An arginine on a loop just beyond a helix marked one end of the site on the target, a DUF559 domain-containing protein from unclassified Demequina. Further arginines lay nearby, beside a hydrophobic stretch of helical surface. The starting design was a minibinder of 86 residues.

Target sequence (possibly a single domain of the protein): MARAARDGVESFLELRGGSILRGPVLSQCVRQHRLCVGERTFRVDAFHVPSAVAIEFDGEAFHGSSEQRRRDRERDVILASAGVQTLRFGYAEVRDDARHCRELAEATVRARMGSTVGA

Starting binder sequence: MKARELFEKILEKSPEGAKGKEFFELLKEFFRKLLEEMSDDDLDEVFDVFEKYIKVFINIKDEDDKKELKKLLKKLIELIKKFLSK

Predicted structure:
């Protein structure tokens, strides 16, 4: 039961996330991209290489533990220390307003591409 | 394999029991093919029904839940057939 529930939620997020990653900006993302920081290796759902933006579609709010949420926060901080900005979209946000998730991700990429010139 | 043929194979499977993971893997492959062909509005409709199906499946307890799964599956099939007829 718990395994089937996790598989179903993960399937929804993977597929709905794919629909979010359409368009001229986010279609450039590499899916299931591996990032190494020191000896730590992380796999992110999508990674926009030029802006160093990682996108995570997070099912943990639906069925995750407080320990998993703590691990996610640690991972986001570690990736940030290496210059990677993580956008974490929860199950409810993806379910209820996938287009807004896309808009926020596109805006973040654009902001980082512009700040590379000005920073 | 065409999206219609893959969809028909999925309909032969059950999301219940030991085969549930195979069902969702086939469903994922099917939807990946649809992403190239469907508008955002059509995807919204299909994903809304798919999400409701998953919610009922996860919390399945009795015959009323089984009836709801059949209803949602039928609706999902109708939406997909509508899209594939375009």
């Amino acid at each position: 039961m718990a395994r089937a529930a996790r598989d179903g939620v993960e399937s929804f997020l993977e597929l709905r996330g794919g629909s979010i990653l359409r368009g001229p900006v986010l279609s450039q993302c590499v899916r299931q991209h591996r990032l190494c920081v020191g000896e730590r290796t992380f796999r992110v759902d999508a990674f926009h290489v030029p802006s160093a933006v990682a996108i995570e579609f997070d099912g943990e709010a639906f069925h995750g533990s407080s320990e998993q949420r703590r691990r996610d926060r640690e991972r986001d901080v570690i990736l940030a220390s290496a210059g990677v900005q993580t956008l974490r979209f929860g199950y409810a946000e993806v379910r209820d307003d996938a287009r807004h998730c896309r808009e926020l991700a596109e805006a973040t990429v654009r902001a980082r591409m512009g700040s590379t010139v000005g920073a | 394999m065409k999206a219609r043929e893959l969809f028909e194979k999925i309909l032969e499977k059950s999301p219940e029991g030991a085969k549930g993971k195979e069902f969702f893997e086939l469903l994922k492959e099917f939807f990946r093919k649809l992403l190239e062909e469907m508008s955002d509005d059509d995807l919204d409709e299909v994903f809304d029904v798919f999400e409701k199906y998953i919610k009922v499946f996860i919390n399945i307890k009795d015959e009323d839940d089984k009836k709801e799964l059949k209803k949602l599956l039928k609706k999902l099939i109708e939406l997909i057939k509508k899209f594939l007829s375009k």

All structures and all changes in binding were computed, not measured. In the starting model, binder helices 2 and 3 laid hydrophobic side chains along the target from A4 to S19, while acidic residues of helix 3 paired with target R16, R95, R99, R102 and the loop arginine, R22. Each design was made from the best sequence up to that point, termed the parent sequence. Mutations always refer to the binder.

Benchmarked against the parent sequence, the M38F design ranked lower for predicted binding. Binder M38, in the loop between helices 2 and 3, had formed a backbone hydrogen bond with target R22. Such a bond requires no particular side chain, and the variant could not be placed reliably on the target, so the contacts left the decline unexplained.

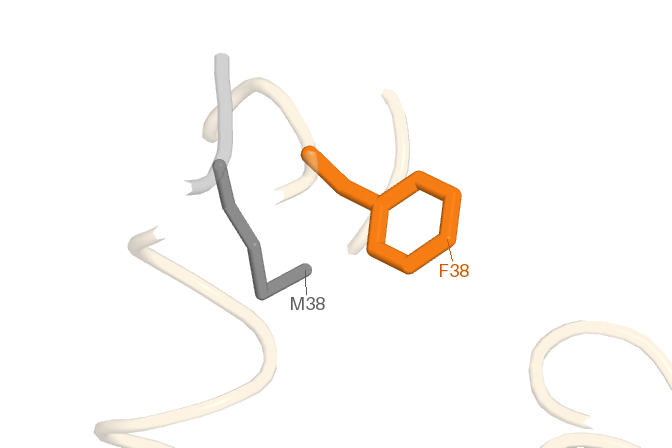
Close-up of M38F, with no target residue near enough to be drawn; close-ups show the old side chain in gray, the new one in orange and target residues in blue. Here and below, any dashes link polar atoms that lie close in one sampled model; the text counts only contacts that most of the models share.

The S39W design looked like a worse binder than the parent sequence in the predictions. Binder S39, in the same loop, had only grazed target R22, and no dependable binding position emerged with tryptophan. A bulky indole may have been hard to accommodate in place of a small polar residue just before helix 3.

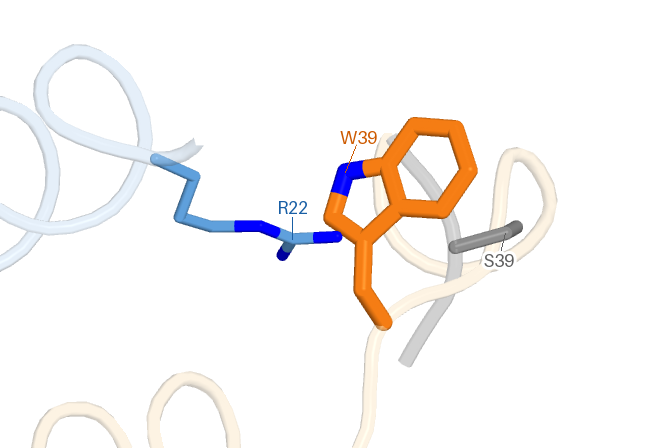
S39W beside target R22, with the variant laid onto the parent's pose.

With M38Y, D44G and K55R in place, the binder was predicted to underperform the parent sequence. Glycine removed the helix 3 carboxylate that had paired with target R16 and R99, and may also have loosened the helix. K55R kept a positive charge at a position near target R95, and M38Y altered the loop residue bonded to target R22. The variant's placement was uncertain, and no single mutation could be blamed.

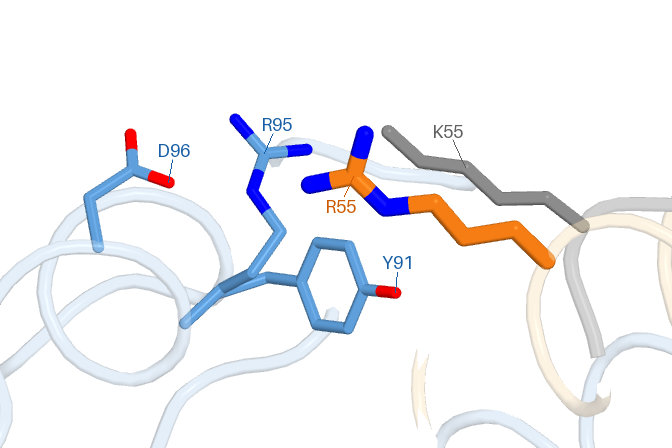
K55R with target Y91, R95 and D96, the variant superimposed on the parent's pose.

The design combining K28A, F50L and F57L ranked below the parent sequence for computed binding. Binder K28, on helix 2, had rested against target S11 and L15 and formed a salt bridge with E14. On helix 3, F50 and F57 had touched target F12 and A4, respectively. Shrinking all three side chains plausibly cost interface surface, although the resulting complex was too uncertain to confirm this.

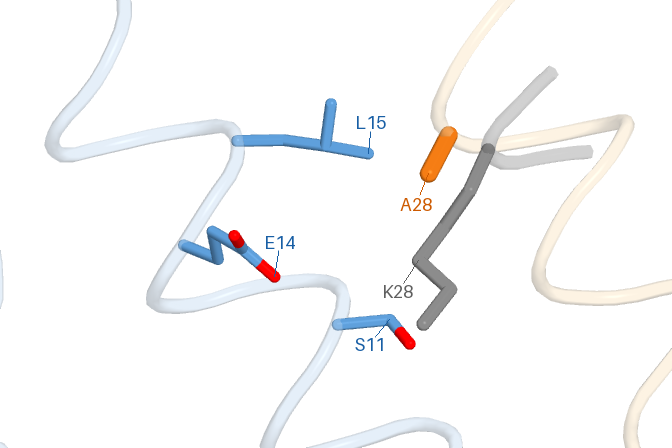
K28A with target S11, E14 and L15.

The M38F and I54V design appeared to be a weaker binder than the parent sequence when modelled. Binder I54, on helix 3, had covered target G8, where the absence of a side chain allows a close approach. The shorter valine's contacts could not be established. Because M38F had already ranked lower alone, the result said little about valine itself.

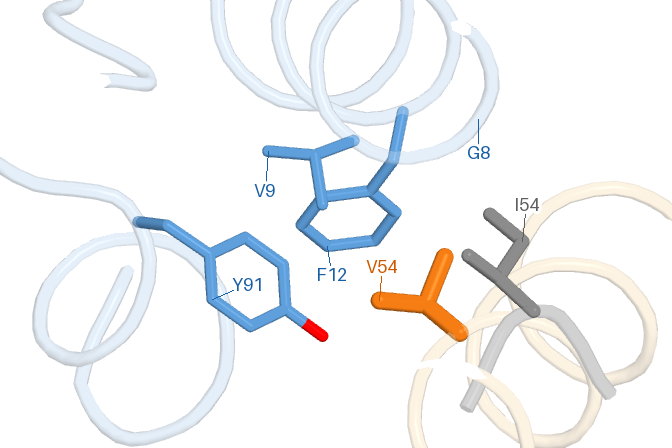
I54V with target G8, V9, F12 and Y91.

Carrying L35K, the binder fell short of the parent sequence in predicted binding. Binder L35, on helix 2, had lain against target G18 and S19 and made a backbone hydrogen bond to R22. The variant had no well-defined placement, but a flexible, positively charged side chain was probably a poor substitute for leucine so near an arginine.

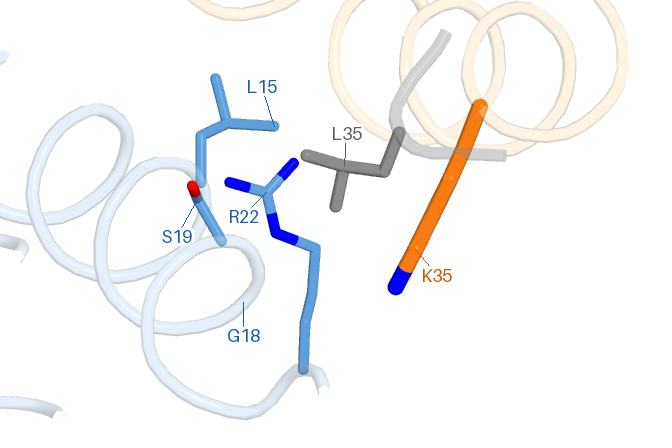
L35K with target L15, G18, S19 and R22.

Compared with the parent sequence, the F31Y, D41Q and D44W design ranked lower for predicted binding. Binder F31 had contacted target L15, D41 had paired with target R99, and D44 with both R16 and R99. Losing negative charge opposite these arginines was a plausible cause, as was adding a hydroxyl at a hydrophobic contact. The effects were not separable, and no trustworthy complex was obtained.

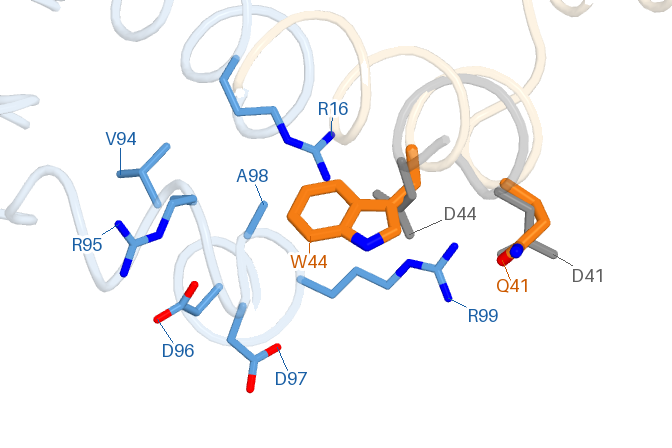
D44W and D41Q with target R16 and V94 through R99, the variant overlaid on the parent's pose.

The L35F and D40R design looked like a poorer binder than the parent sequence in the calculations. Binder D40, at the start of helix 3, had formed salt bridges with target R22 and R102, so reversing its charge likely introduced repulsion. L35F also enlarged the side chain facing target G18 and S19. The new contacts were unresolved, and the starting sequence remained the parent.

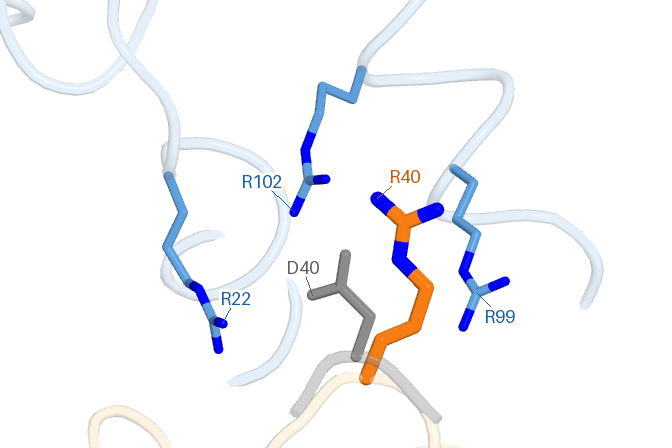
D40R with target R22, R99 and R102, the variant laid onto the parent's pose.

With L35I, M38F and F57R in place, the binder was predicted to outperform the parent sequence by a wide margin. Binder I35 kept leucine's contacts and added packing against target R22, F38 retained the backbone bond to that arginine, and R57 gave up the contact with target A4. Elsewhere, binder K28 exchanged its salt bridge with target E14 for a hydrogen bond to S11, while binder R32 and I54 gained contacts with target L15 and F12, respectively. The branched isoleucine may have seated helix 2 more favorably, but its contribution was not isolated. All three mutations were carried forward, including M38F, which had been unfavorable alone.

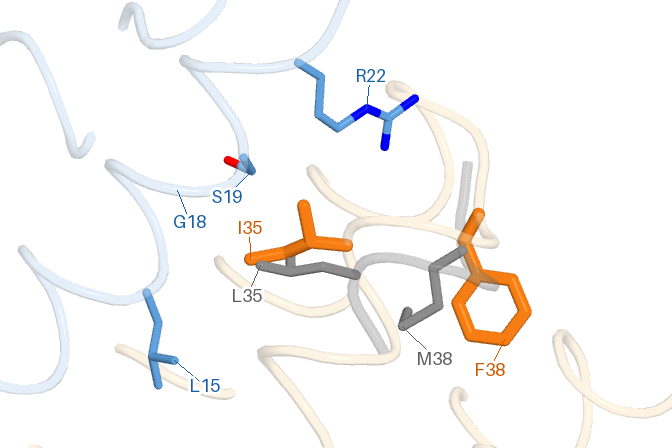
L35I and M38F with target L15, G18, S19 and R22.

Set against the new parent sequence, the G20S and N59R design ranked higher for predicted binding. Neither binder position, 20 in a loop and 59 on helix 3, made a persistent target contact before or after mutation. Binder E51 gained packing against target Y91, which suggested an indirect effect without establishing its source. Both mutations were retained.

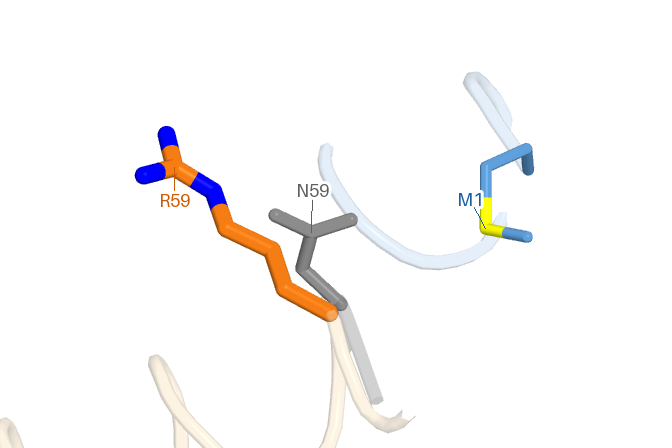
N59R with target M1.

The F38L design looked like a better binder than the parent sequence in the predictions. Binder L38 made the same backbone hydrogen bond to target R22 as phenylalanine had, so the contacts did not account for the gain. A smaller, aliphatic side chain may have suited the loop better than a ring. L38 entered the parent sequence.

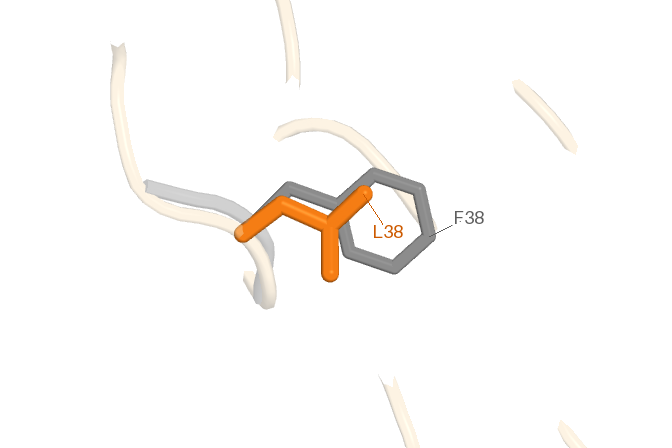
F38L, with no target residue close enough to be shown.

With F24Y, the binder fell far below the parent sequence in computed binding. Binder F24, on helix 2, lay against target S11 in the parent, whereas tyrosine only brushed G8 and S11. Binder I35 also lost a contact with target L15. The added hydroxyl may have lacked room or a hydrogen-bonding partner, disturbing the fit further along the helix. F24 was kept.

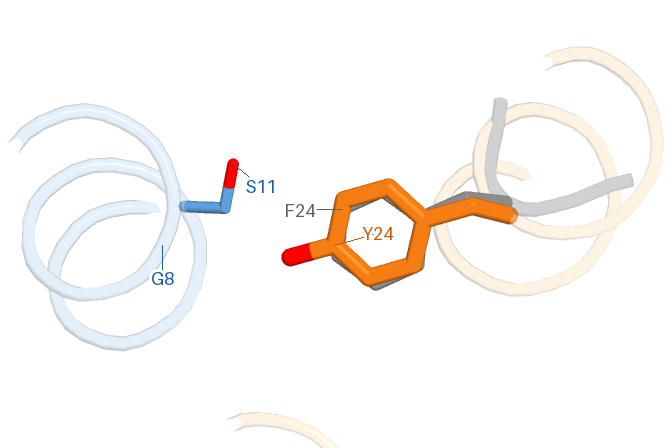
F24Y with target G8 and S11.

Benchmarked against the parent sequence, the I54V design ranked about equally for predicted binding. Binder I54 had touched target G8 and F12; valine, one carbon smaller, reached only G8. Binder F50 picked up a contact with target F12, which may have compensated. The mutation was not adopted.

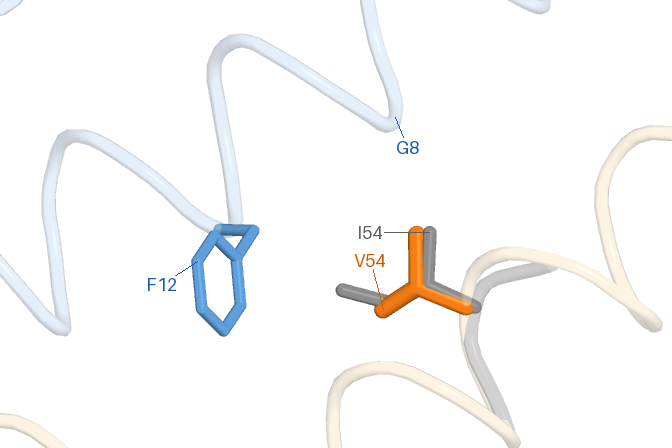
I54V with target G8 and F12.

The K21R and F50Y design was modelled as a worse binder than the parent sequence. Binder K21, on helix 2, had no lasting target contact, whereas arginine paired with target D7 but also approached the like-charged R3. Binder Y50 kept phenylalanine's contact with target L15, added F12 and hydrogen-bonded to S11. Meanwhile, binder K28 traded its hydrogen bond to target S11 for simple packing and lost L15, and binder I35 stopped packing against target R22. These losses and the repulsion may have outweighed the new interactions.

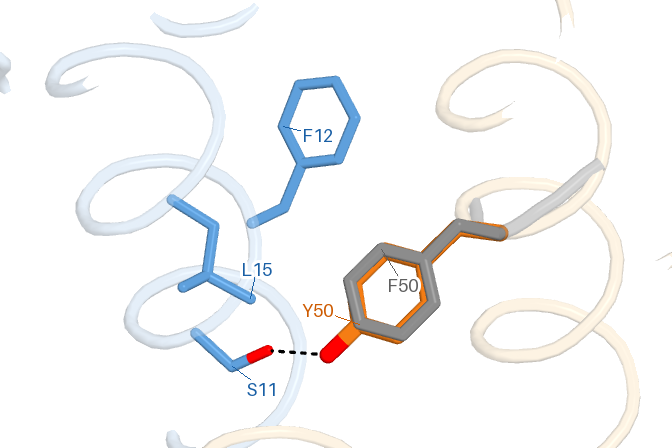
F50Y, from the design with K21R, beside target S11, F12 and L15.

With L38F, F50Y and K70R in place, the binder was predicted to underperform the parent sequence severely. Binder Y50 again took over the hydrogen bond to target S11 from K28. F38 preserved the backbone bond to target R22, and position 70, on binder helix 4, had no stable target contact with either side chain. Reversing the favorable F38L mutation probably contributed, but the contacts did not explain the size of the drop.

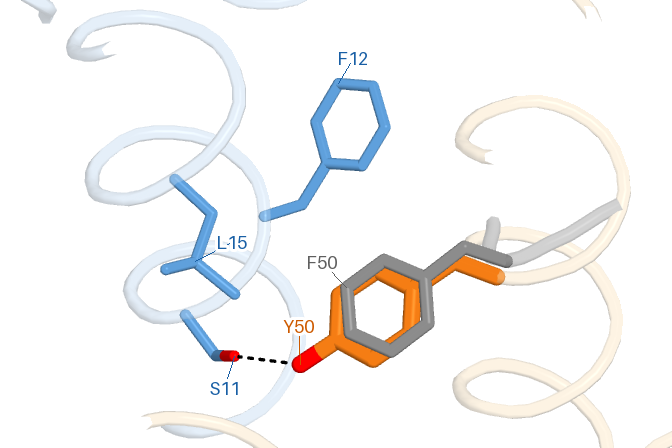
F50Y, from the design with L38F and K70R, beside target S11, F12 and L15.

The F50Y and I58A design ranked roughly level with the parent sequence for computed binding. Binder Y50 once more bonded to target S11 at the expense of K28, and A58, on helix 3, still touched target A4 and A5 as isoleucine had. Tyrosine thus appeared tolerable in this combination, perhaps bringing no gain because its hydrogen bond merely replaced another. The parent was unchanged.

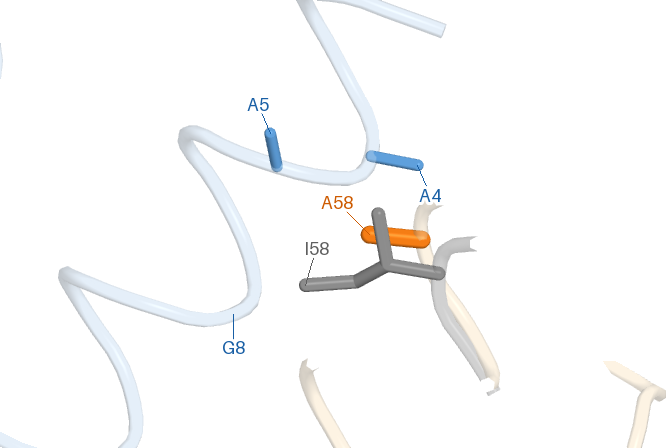
I58A with target A4, A5 and G8.

The E51D and L72I design looked like a weaker binder than the parent sequence in the predictions. Binder D51, on helix 3, kept glutamate's contacts with target F12 and R95 and its hydrogen bond to Y91, but lost the R95 salt bridge and the packing against Y91. Binder I35 also lost target G18, although K28 and F50 gained packing against target S11 and F12. Aspartate's shorter reach was a likely cause. Position 72, on helix 4, did not consistently engage the target, but an effect on the binder's fold could not be excluded.

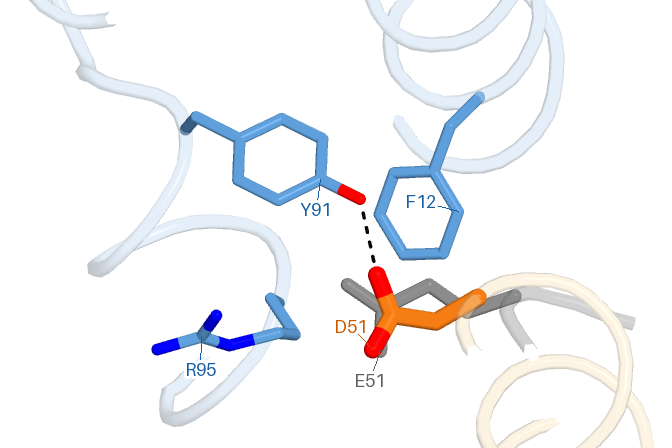
E51D with target F12, Y91 and R95.

The best design overall was the one produced by F38L, which differed from the start by G20S, L35I, M38L, F57R and N59R. It ranked far above the starting design for predicted binding, and its interface was modelled with confidence.

Final binder sequence: MKARELFEKILEKSPEGAKSKEFFELLKEFFRKLIEELSDDDLDEVFDVFEKYIKVRIRIKDEDDKKELKKLLKKLIELIKKFLSK

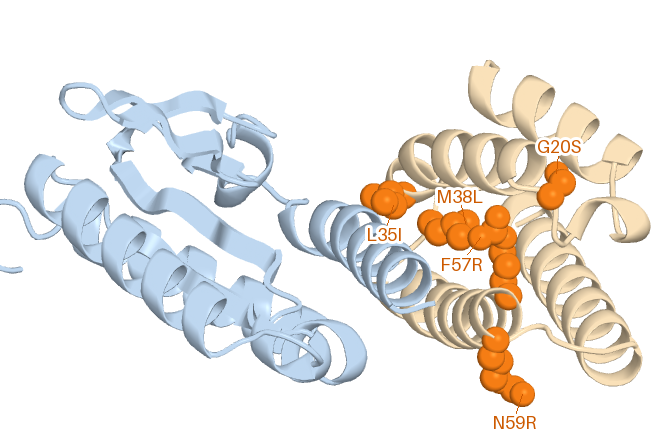
The final complex, with the target in pale blue, the binder in pale orange and side chains that differ from the start as orange spheres.

The predictions favored a binder with a hydrophobic face bordered by acidic residues. Binder F31, F47 and F50 gathered around target L15, F47 and I54 covered target F12, and F24 and K28 met target S11. Isoleucine at position 35 spanned target L15, G18, S19 and R22, and leucine was preferred to phenylalanine at position 38, whose bond to R22 ran through the backbone. Aspartates at binder positions 40, 41 and 44 complemented target R16, R22, R99 and R102, while glutamate at 51 had the length to pair with target R95 as well as bond to Y91. Binder R32 supplied the opposite charge for target E14.

Smaller side chains were tolerated without benefit at binder position 54 and, alongside F50Y, at 58. The predictions disfavored tyrosine at 24, lysine at 35 and tryptophan at 39, each tested alone. They also disfavored designs that removed, reversed or shortened the acidic side chains facing the target's arginines, although those changes always accompanied other mutations.